The target was an Hpt domain-containing protein from Catenulispora, and the binder was a minibinder of 80 residues.

Target sequence: MAREEPSEIGDEPVSRAHLSRMRAEVGDATLHRYAQAYLDLLPERLDRIGRAISAADAAEAERVIVDLQVSSRMLGTRRLAAALTELESSVHAGLLPSTVQFARVRTEARLVAEVVREAMDDGPRSHGPGP

Starting design: MSILERIRDVEERIREALKNDVSREEYRRLSDELDKLQEAYFDPEKYGISPEERAELHKALKKVFDLFMELEEQYRRRGR

Computed backbone of the complex, before any changes:
Amino acid sequence: MAREEPSEIGDEPVSRAHLSRMRAEVGDATLHRYAQAYLDLLPERLDRIGRAISAADAAEAERVIVDLQVSSRMLGTRRLAAALTELESSVHAGLLPSTVQFARVRTEARLVAEVVREAMDDGPRSHGPGP
Amino acid sequence: MSILERIRDVEERIREALKNDVSREEYRRLSDELDKLQEAYFDPEKYGISPEERAELHKALKKVFDLFMELEEQYRRRGR
């Protein structure tokens, strides 16, 4: 497990090592399609989570949280995935804890979107040896 | 369970999930298992994986990743 311990969550919004591995495994075209779909769905997913929290609809909140968690993990956005785990726990603690933790999720999602969008912009033009 | 048995098991579970409404818990477990199998492909020494096994793992991972993306889309649509 020597390679795993130092980078499981890290201090970056998106693991570039993870993106590199994914690109090598599934190919650049598939990675871009997945990342673009992720970016396209992100505002709607966040909006649905926010509405579910406001409506005290725990089942709906949990469903969308897991949907976003899984997609986030696939892209190596482990900070956001961890924040979503905490939010899932907070849903059962009540409106105030959920609202506070959801604000953190929105902050992490904004950072993830910035990095993922940048990586997609670099991909087509710098597909060669770079990003 | 060998690494190749593990990826075959994950594939079968994804195919079964595609036929039924997968639970939130199983969906998350499949995601975790897929992540670990991808890690094994990129760190074969840790798992004692031969070059021949690694080549087979890679082929299976490509198929399983495509199936998992289908499962993600199905899970998302169900939540609407």

Every structure and every effect I'll describe came out of a structure prediction model, and none of it has been confirmed at the bench.

The first mutant carried four substitutions: E39P and F65T, in the binder's second and third helices, plus E72F in the third helix and G79E in the tail. Relative to the working design, which was still the starting design, it was predicted to be a much poorer binder of the target, so it was set aside. The binder's Phe65 had packed on the target's Met22, Val26, Thr30 and Met74, and its Glu72 had hydrogen-bonded to the target's Tyr34. The model found no reliable placement for the mutant. Threonine offers far less greasy surface than phenylalanine, which may have contributed, but four changes came together.

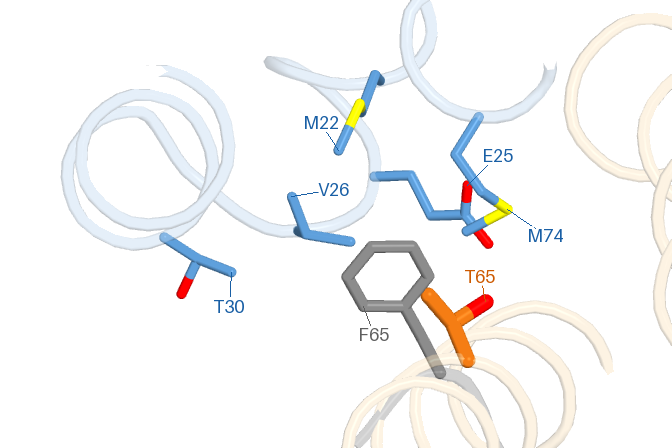
Close-up of F65T laid onto the earlier design's pose, with the old side chain in gray, the new one in orange and the target's Met22, Glu25, Val26, Thr30 and Met74 in blue. Here and below, any dashes link polar atoms that lie close in one sampled model; some don't hold up in repeat predictions, and the text doesn't count them.

Next came R80L, at the very end of the binder's tail. Given this substitution, the model expected diminished binding, and the working design stayed as it was. Arg80 had made no steady contact, and Leu80 only grazed the target's Arg48 and Arg63. A greasy side chain beside two positive charges gains little, which may be why it did not help.

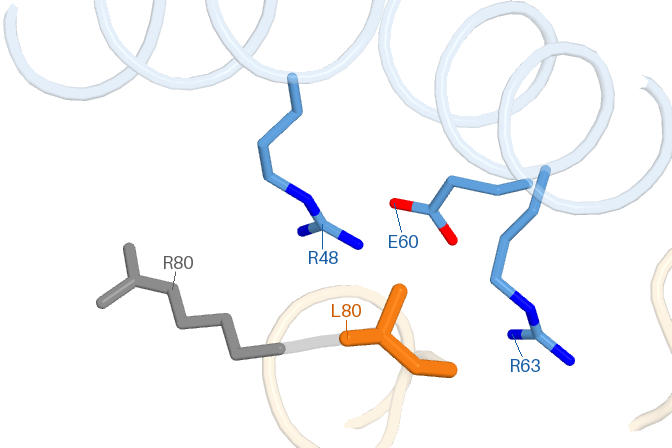
Close-up of R80L with the old binder laid onto the new pose, showing the target's Arg48, Glu60 and Arg63.

The third mutant was R76L, in the third helix. The binding call was a prediction of much weaker binding than the working design's, and the substitution was dropped. Arg76 had packed on the target's Leu41 while sitting near Arg45, a like charge. On paper, leucine should have suited Leu41 and relieved that repulsion. The model instead lost confidence in the whole pose, and the earlier contacts don't explain why.

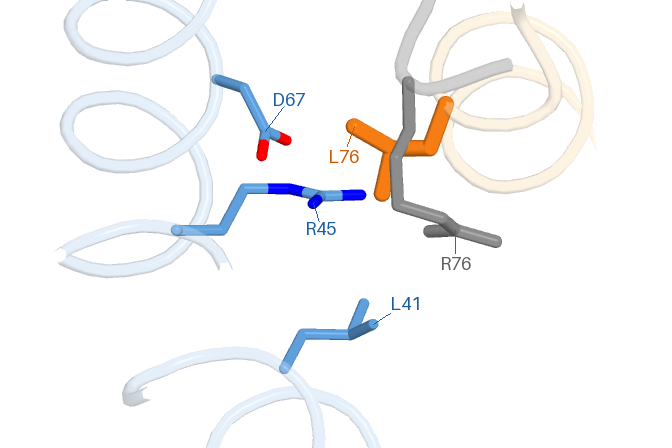
Close-up of R76L, with the target's Leu41, Arg45 and Asp67 drawn.

Then F42W, near the end of the second helix. Relative to the working design, this single substitution was predicted to make the binder a much better binder of the target, and it was carried forward. Phe42 had packed only on the target's Arg21. Trp42 packed on His18, Arg21 and Met22, and hydrogen-bonded to Glu25. The likely reason is that tryptophan is larger and, unlike phenylalanine, can form a hydrogen bond through its side chain.

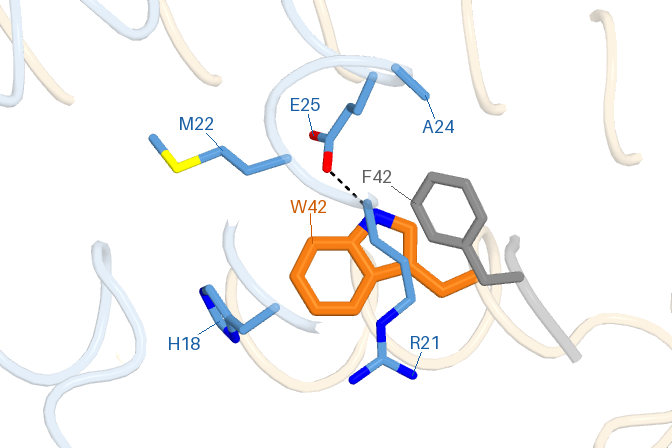
Close-up of F42W, with the target's His18, Arg21, Met22, Ala24 and Glu25 drawn.

The next mutant combined Y27F and R28K in the second helix, K46E in a loop and E72Q in the third helix. Given these four, the model expected improved binding, and all of them joined the working design. Phe27 kept Tyr27's packing on the target's Val66 and Val70. Lys28 kept the salt bridge to Glu88 and added packing on Val66. Residue 46 touched nothing steadily before or after. Gln72 kept the hydrogen bond to Tyr34 and gained others to Asp67 and Ser71. A neutral side chain probably sits more easily than glutamate beside the acidic Asp67, though the gain can't be assigned to any one change.

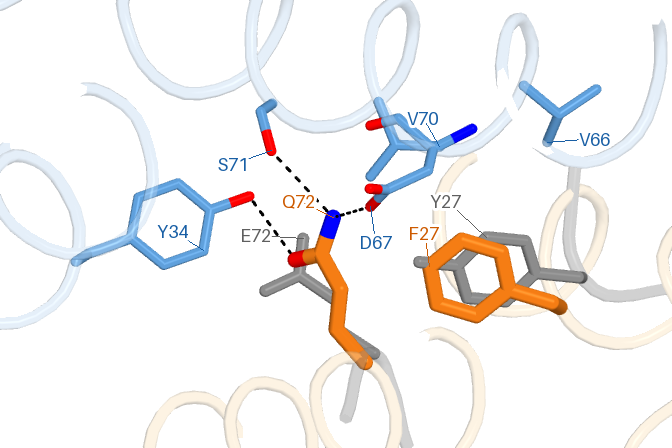
Close-up of E72Q and Y27F, with the target's Tyr34, Val66, Asp67, Val70 and Ser71 drawn.

Back at the tail, we had R80Q. The binding call was a prediction of no real change relative to the working design, so it was not adopted. Gln80 merely brushed the target's Arg48, where Arg80 had held nothing steadily. Elsewhere, the binder's Ser31 picked up a hydrogen bond to the target's Arg73. With so little contact at position 80, a neutral result is unsurprising.

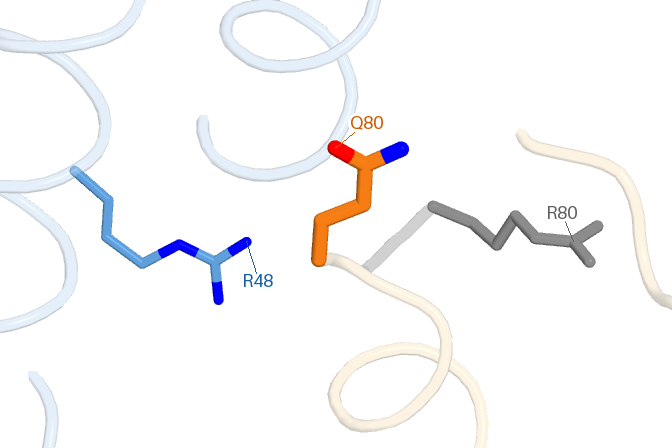
Close-up of R80Q with the old binder laid onto the new pose, showing the target's Arg48.

The next mutant held K28F and S31I in the second helix, with F65L and Y75A in the third. Relative to the working design, it was predicted to be a much poorer binder, and it was rejected. Lys28 had bridged to the target's Glu88, Ser31 had packed on Val70, Phe65 had filled the space around Met22, Val26, Thr30 and Tyr34, and Tyr75 had packed on Arg63 and Asp67. None of the replacements could be placed with confidence. Losing two aromatic rings and a positive charge may all have mattered, and the mutant can't separate them.

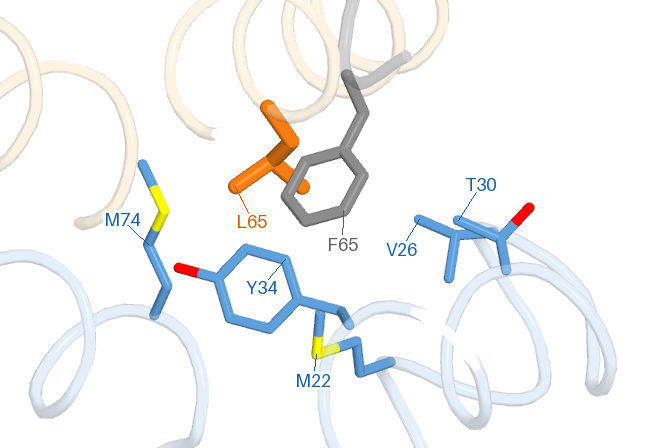
Close-up of F65L, with the target's Met22, Val26, Thr30, Tyr34 and Met74 drawn.

R24T followed, in the second helix. Given this substitution alone, the model expected essentially unaltered binding, and the working design kept its arginine. Arg24 had formed a salt bridge with the target's Glu62 and packed on Glu62 and Val66. Thr24 kept only the Val66 contact. The salt bridge seems to have contributed little to the prediction.

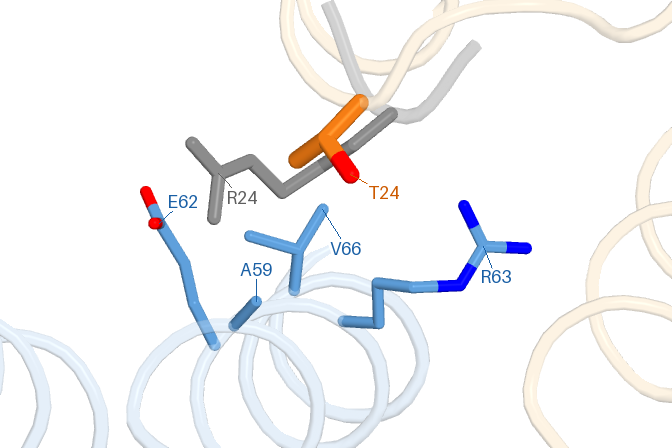
Close-up of R24T, with the target's Ala59, Glu62, Arg63 and Val66 drawn.

Then came four substitutions in the third helix: K62W, F65L, M69Q and Y75E. The binding call was a prediction of much weaker binding than the working design's, and nothing was kept. Lys62 had only grazed the target's Glu25 and Val26, but Phe65 and Met69 had both packed against Tyr34, and Tyr75 on Arg63 and Asp67. The pose again became unreliable. Putting polar or smaller side chains where greasy ones had packed is a plausible cause, without singling one out.

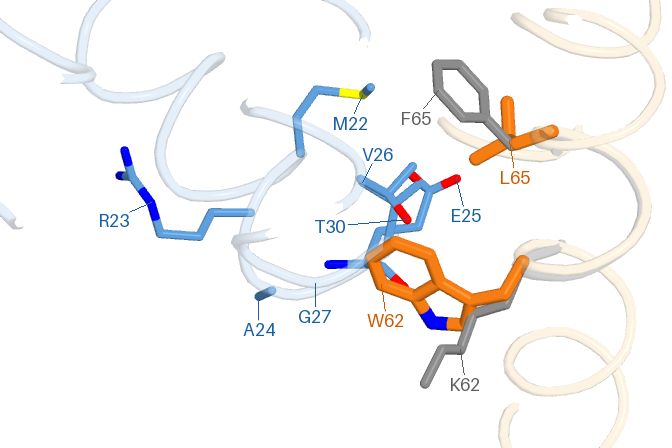
Close-up of F65L and K62W laid onto the earlier design's pose, with the target's Met22, Arg23, Ala24, Glu25, Val26, Gly27 and Thr30 drawn.

The next mutant joined S31D and D35A in the second helix with L61V in the third. Relative to the working design, it was predicted to be a much poorer binder, so it went no further. Asp31 gained a salt bridge to the target's Arg73, while Ala35 gave one up and merely packed there. Val61 still packed on Glu25. Away from the edits, the binder's Leu34 lost Met74 and its Phe65 lost Tyr34. That lost packing may be part of the story, but the contacts don't fully account for so large a drop.

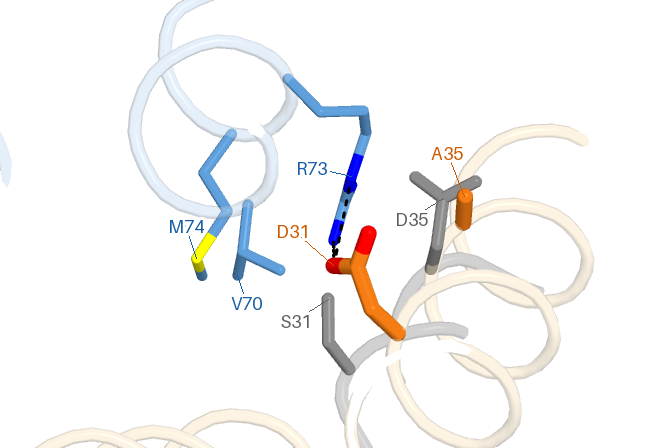
Close-up of S31D and D35A, with the target's Val70, Arg73 and Met74 drawn.

Next were F27A and D35Y in the second helix, with F68L in the third. Given these three, the model expected greatly diminished binding, and the working design was unchanged. Phe27 had packed on the target's Val66 and Val70, Phe68 on Val70 and Met74, and Asp35 had bridged to Arg73. The new side chains had no dependable placement. Shrinking two aromatic residues at once is a reasonable suspect, though the tyrosine may also have played a part.

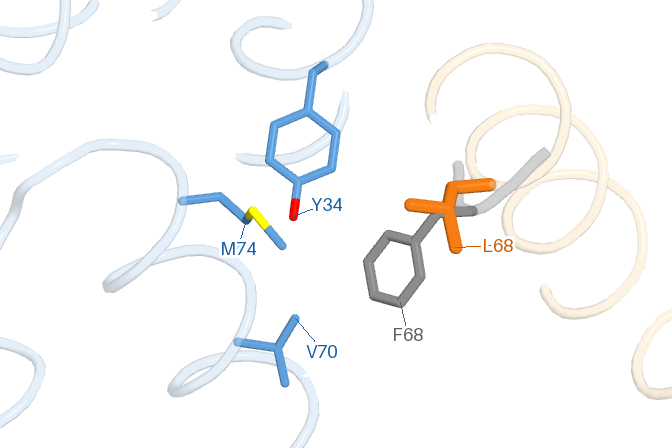
Close-up of F68L laid onto the earlier design's pose, with the target's Tyr34, Val70 and Met74 drawn.

R77A, in the third helix, came alone. The binding call was a prediction of no real change relative to the working design, and it was not carried forward. Neither Arg77 nor Ala77 touched the target steadily, which fits the flat response.

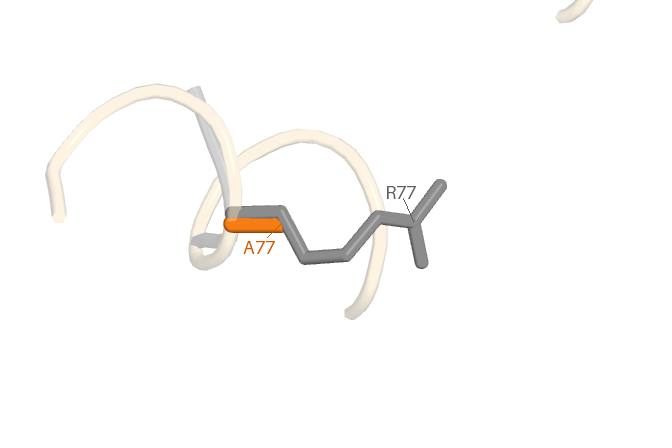
Close-up of R77A, with no target residue close enough to be drawn.

Then D32E and D35L in the second helix, with E52A in the third. Relative to the working design, this mutant was predicted to be a better binder of the target, and all three substitutions were carried forward. Glu32 kept the salt bridge to the target's Arg73. Leu35 exchanged its own salt bridge there for packing on Arg73 and Met74. Residue 52 made no steady contact either way. With Glu32 still answering Arg73's charge, a greasy neighbor for Met74 may have been the better use of position 35, but the three changes weren't tested apart.

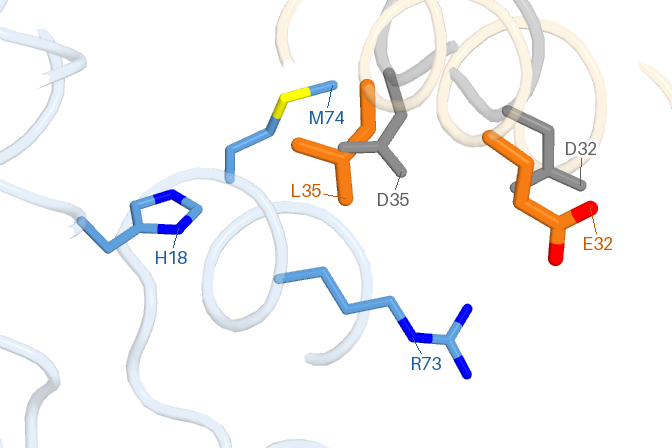
Close-up of D35L and D32E, with the target's His18, Arg73 and Met74 drawn.

R80G returned to the tail. Given this substitution, the model expected practically unaltered binding, and Arg80 stayed. The arginine had skimmed the target's Arg63, and the glycine skimmed Arg48. Neither contact looks substantial enough to matter.

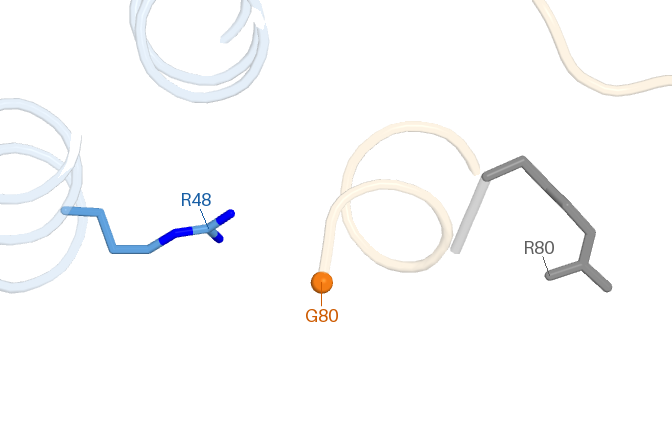
Close-up of R80G with the old binder laid onto the new pose, showing the target's Arg48.

The next mutant carried E32D in the second helix, D43P in the loop after it and F68I in the third helix. The binding call was a prediction of much weaker binding than the working design's, and it was discarded. Asp32 kept the salt bridge to the target's Arg73. Pro43 lost the one Asp43 had made with Arg21, and Ile68 lost Phe68's packing on Val70 and Met74. Trp42 also gave up His18, Met22 and its hydrogen bond to Glu25. Losing a charge and an aromatic ring probably both hurt, in proportions we can't tell.

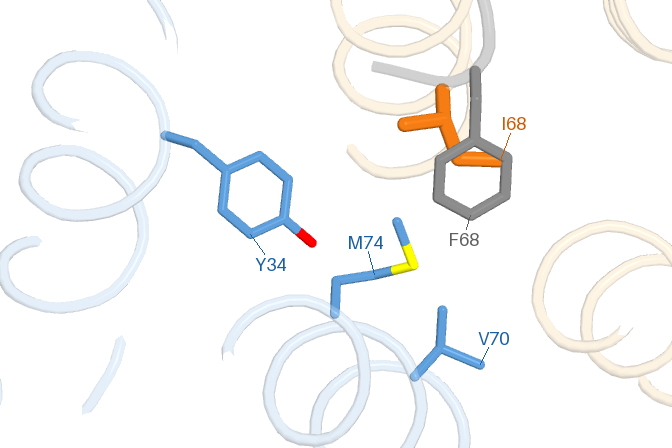
Close-up of F68I, with the target's Tyr34, Val70 and Met74 drawn.

Then L34Q in the second helix, R76H in the third and R78V in the tail. Relative to the working design, this mutant was predicted to be a poorer binder, and it was not kept. Gln34 still packed on the target's Met74, and residue 78 only grazed Arg63 before and after. Arg76 had formed a salt bridge with Asp67 and a hydrogen bond to Ser71. His76 kept a hydrogen bond to Asp67 but not the salt bridge, and Gln72 lost its own bonds to Asp67. Weaker charge pairing at Asp67 is a likely contributor.

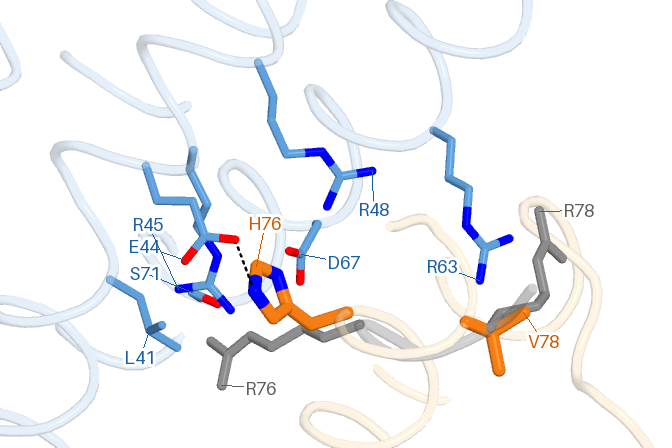
Close-up of R76H and R78V, with the target's Leu41, Glu44, Arg45, Arg48, Arg63, Asp67 and Ser71 drawn.

F27M came next, alone in the second helix. Given this substitution, the model expected diminished binding, and phenylalanine stayed. Phe27 had packed on the target's Val66 and Val70, whereas Met27 only skimmed Val70. The binder's Leu35 also lost Met74. The flat aromatic ring seems to suit these valines better than methionine's flexible chain.

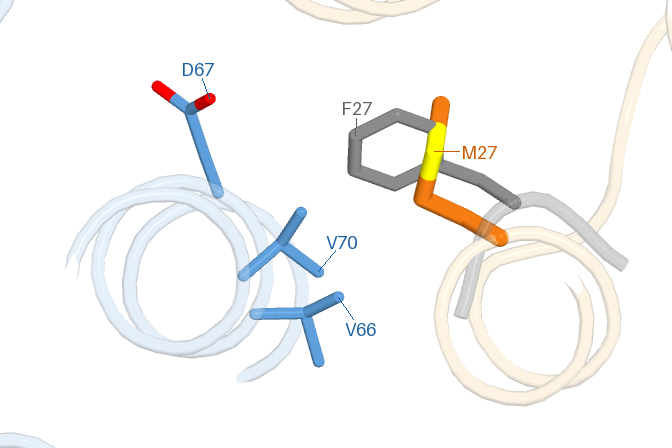
Close-up of F27M, with the target's Val66, Asp67 and Val70 drawn.

That left the mutant with D32E, D35L and E52A, built on the earlier gains, as the best design overall, predicted to bind much better than the start.

Final design: MSILERIRDVEERIREALKNDVSREEFKRLSEELLKLQEAYWDPEEYGISPAERAELHKALKKVFDLFMELQEQYRRRGR

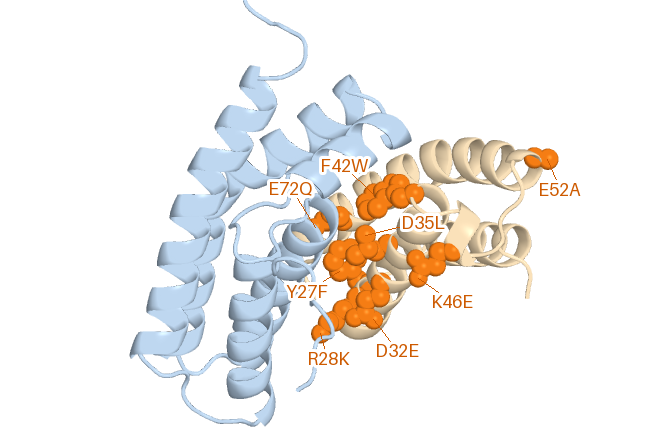
The whole final complex, with the target in pale blue, the binder in pale orange and the side chains that differ from the start as orange spheres.

So what does this target want from a binder? The predictions favor aromatic side chains against its greasy helical surface. Tryptophan at 42 has the clearest support, since it was tested alone, reaching His18, Arg21, Met22 and Glu25 on the target. Phenylalanine at 27 suits Val66 and Val70, and methionine alone there was predicted to be worse. Phenylalanine at 65 and 68 looks important too: every smaller replacement came with a large predicted loss, though always alongside other changes.

Around that core, the predictions favor matched charge and polarity. Arginine at 76, near Asp67, is worth keeping, as leucine alone was predicted to be much worse. An acid at 32 pairs with Arg73, and either aspartate or glutamate kept that bridge. Glutamine at 72 and leucine at 35 arrived in improved combinations, so they are sensible choices with unproven individual shares. Tyrosine at 75 deserves caution for the same reason, since its replacements were only ever tested in groups.

Positions 24 and 77 tolerated the single changes tried. Position 80 accepted glutamine or glycine, but leucine there is best avoided. Above all, the predictions advise against trimming the aromatic core, or giving up the positive charge at 76.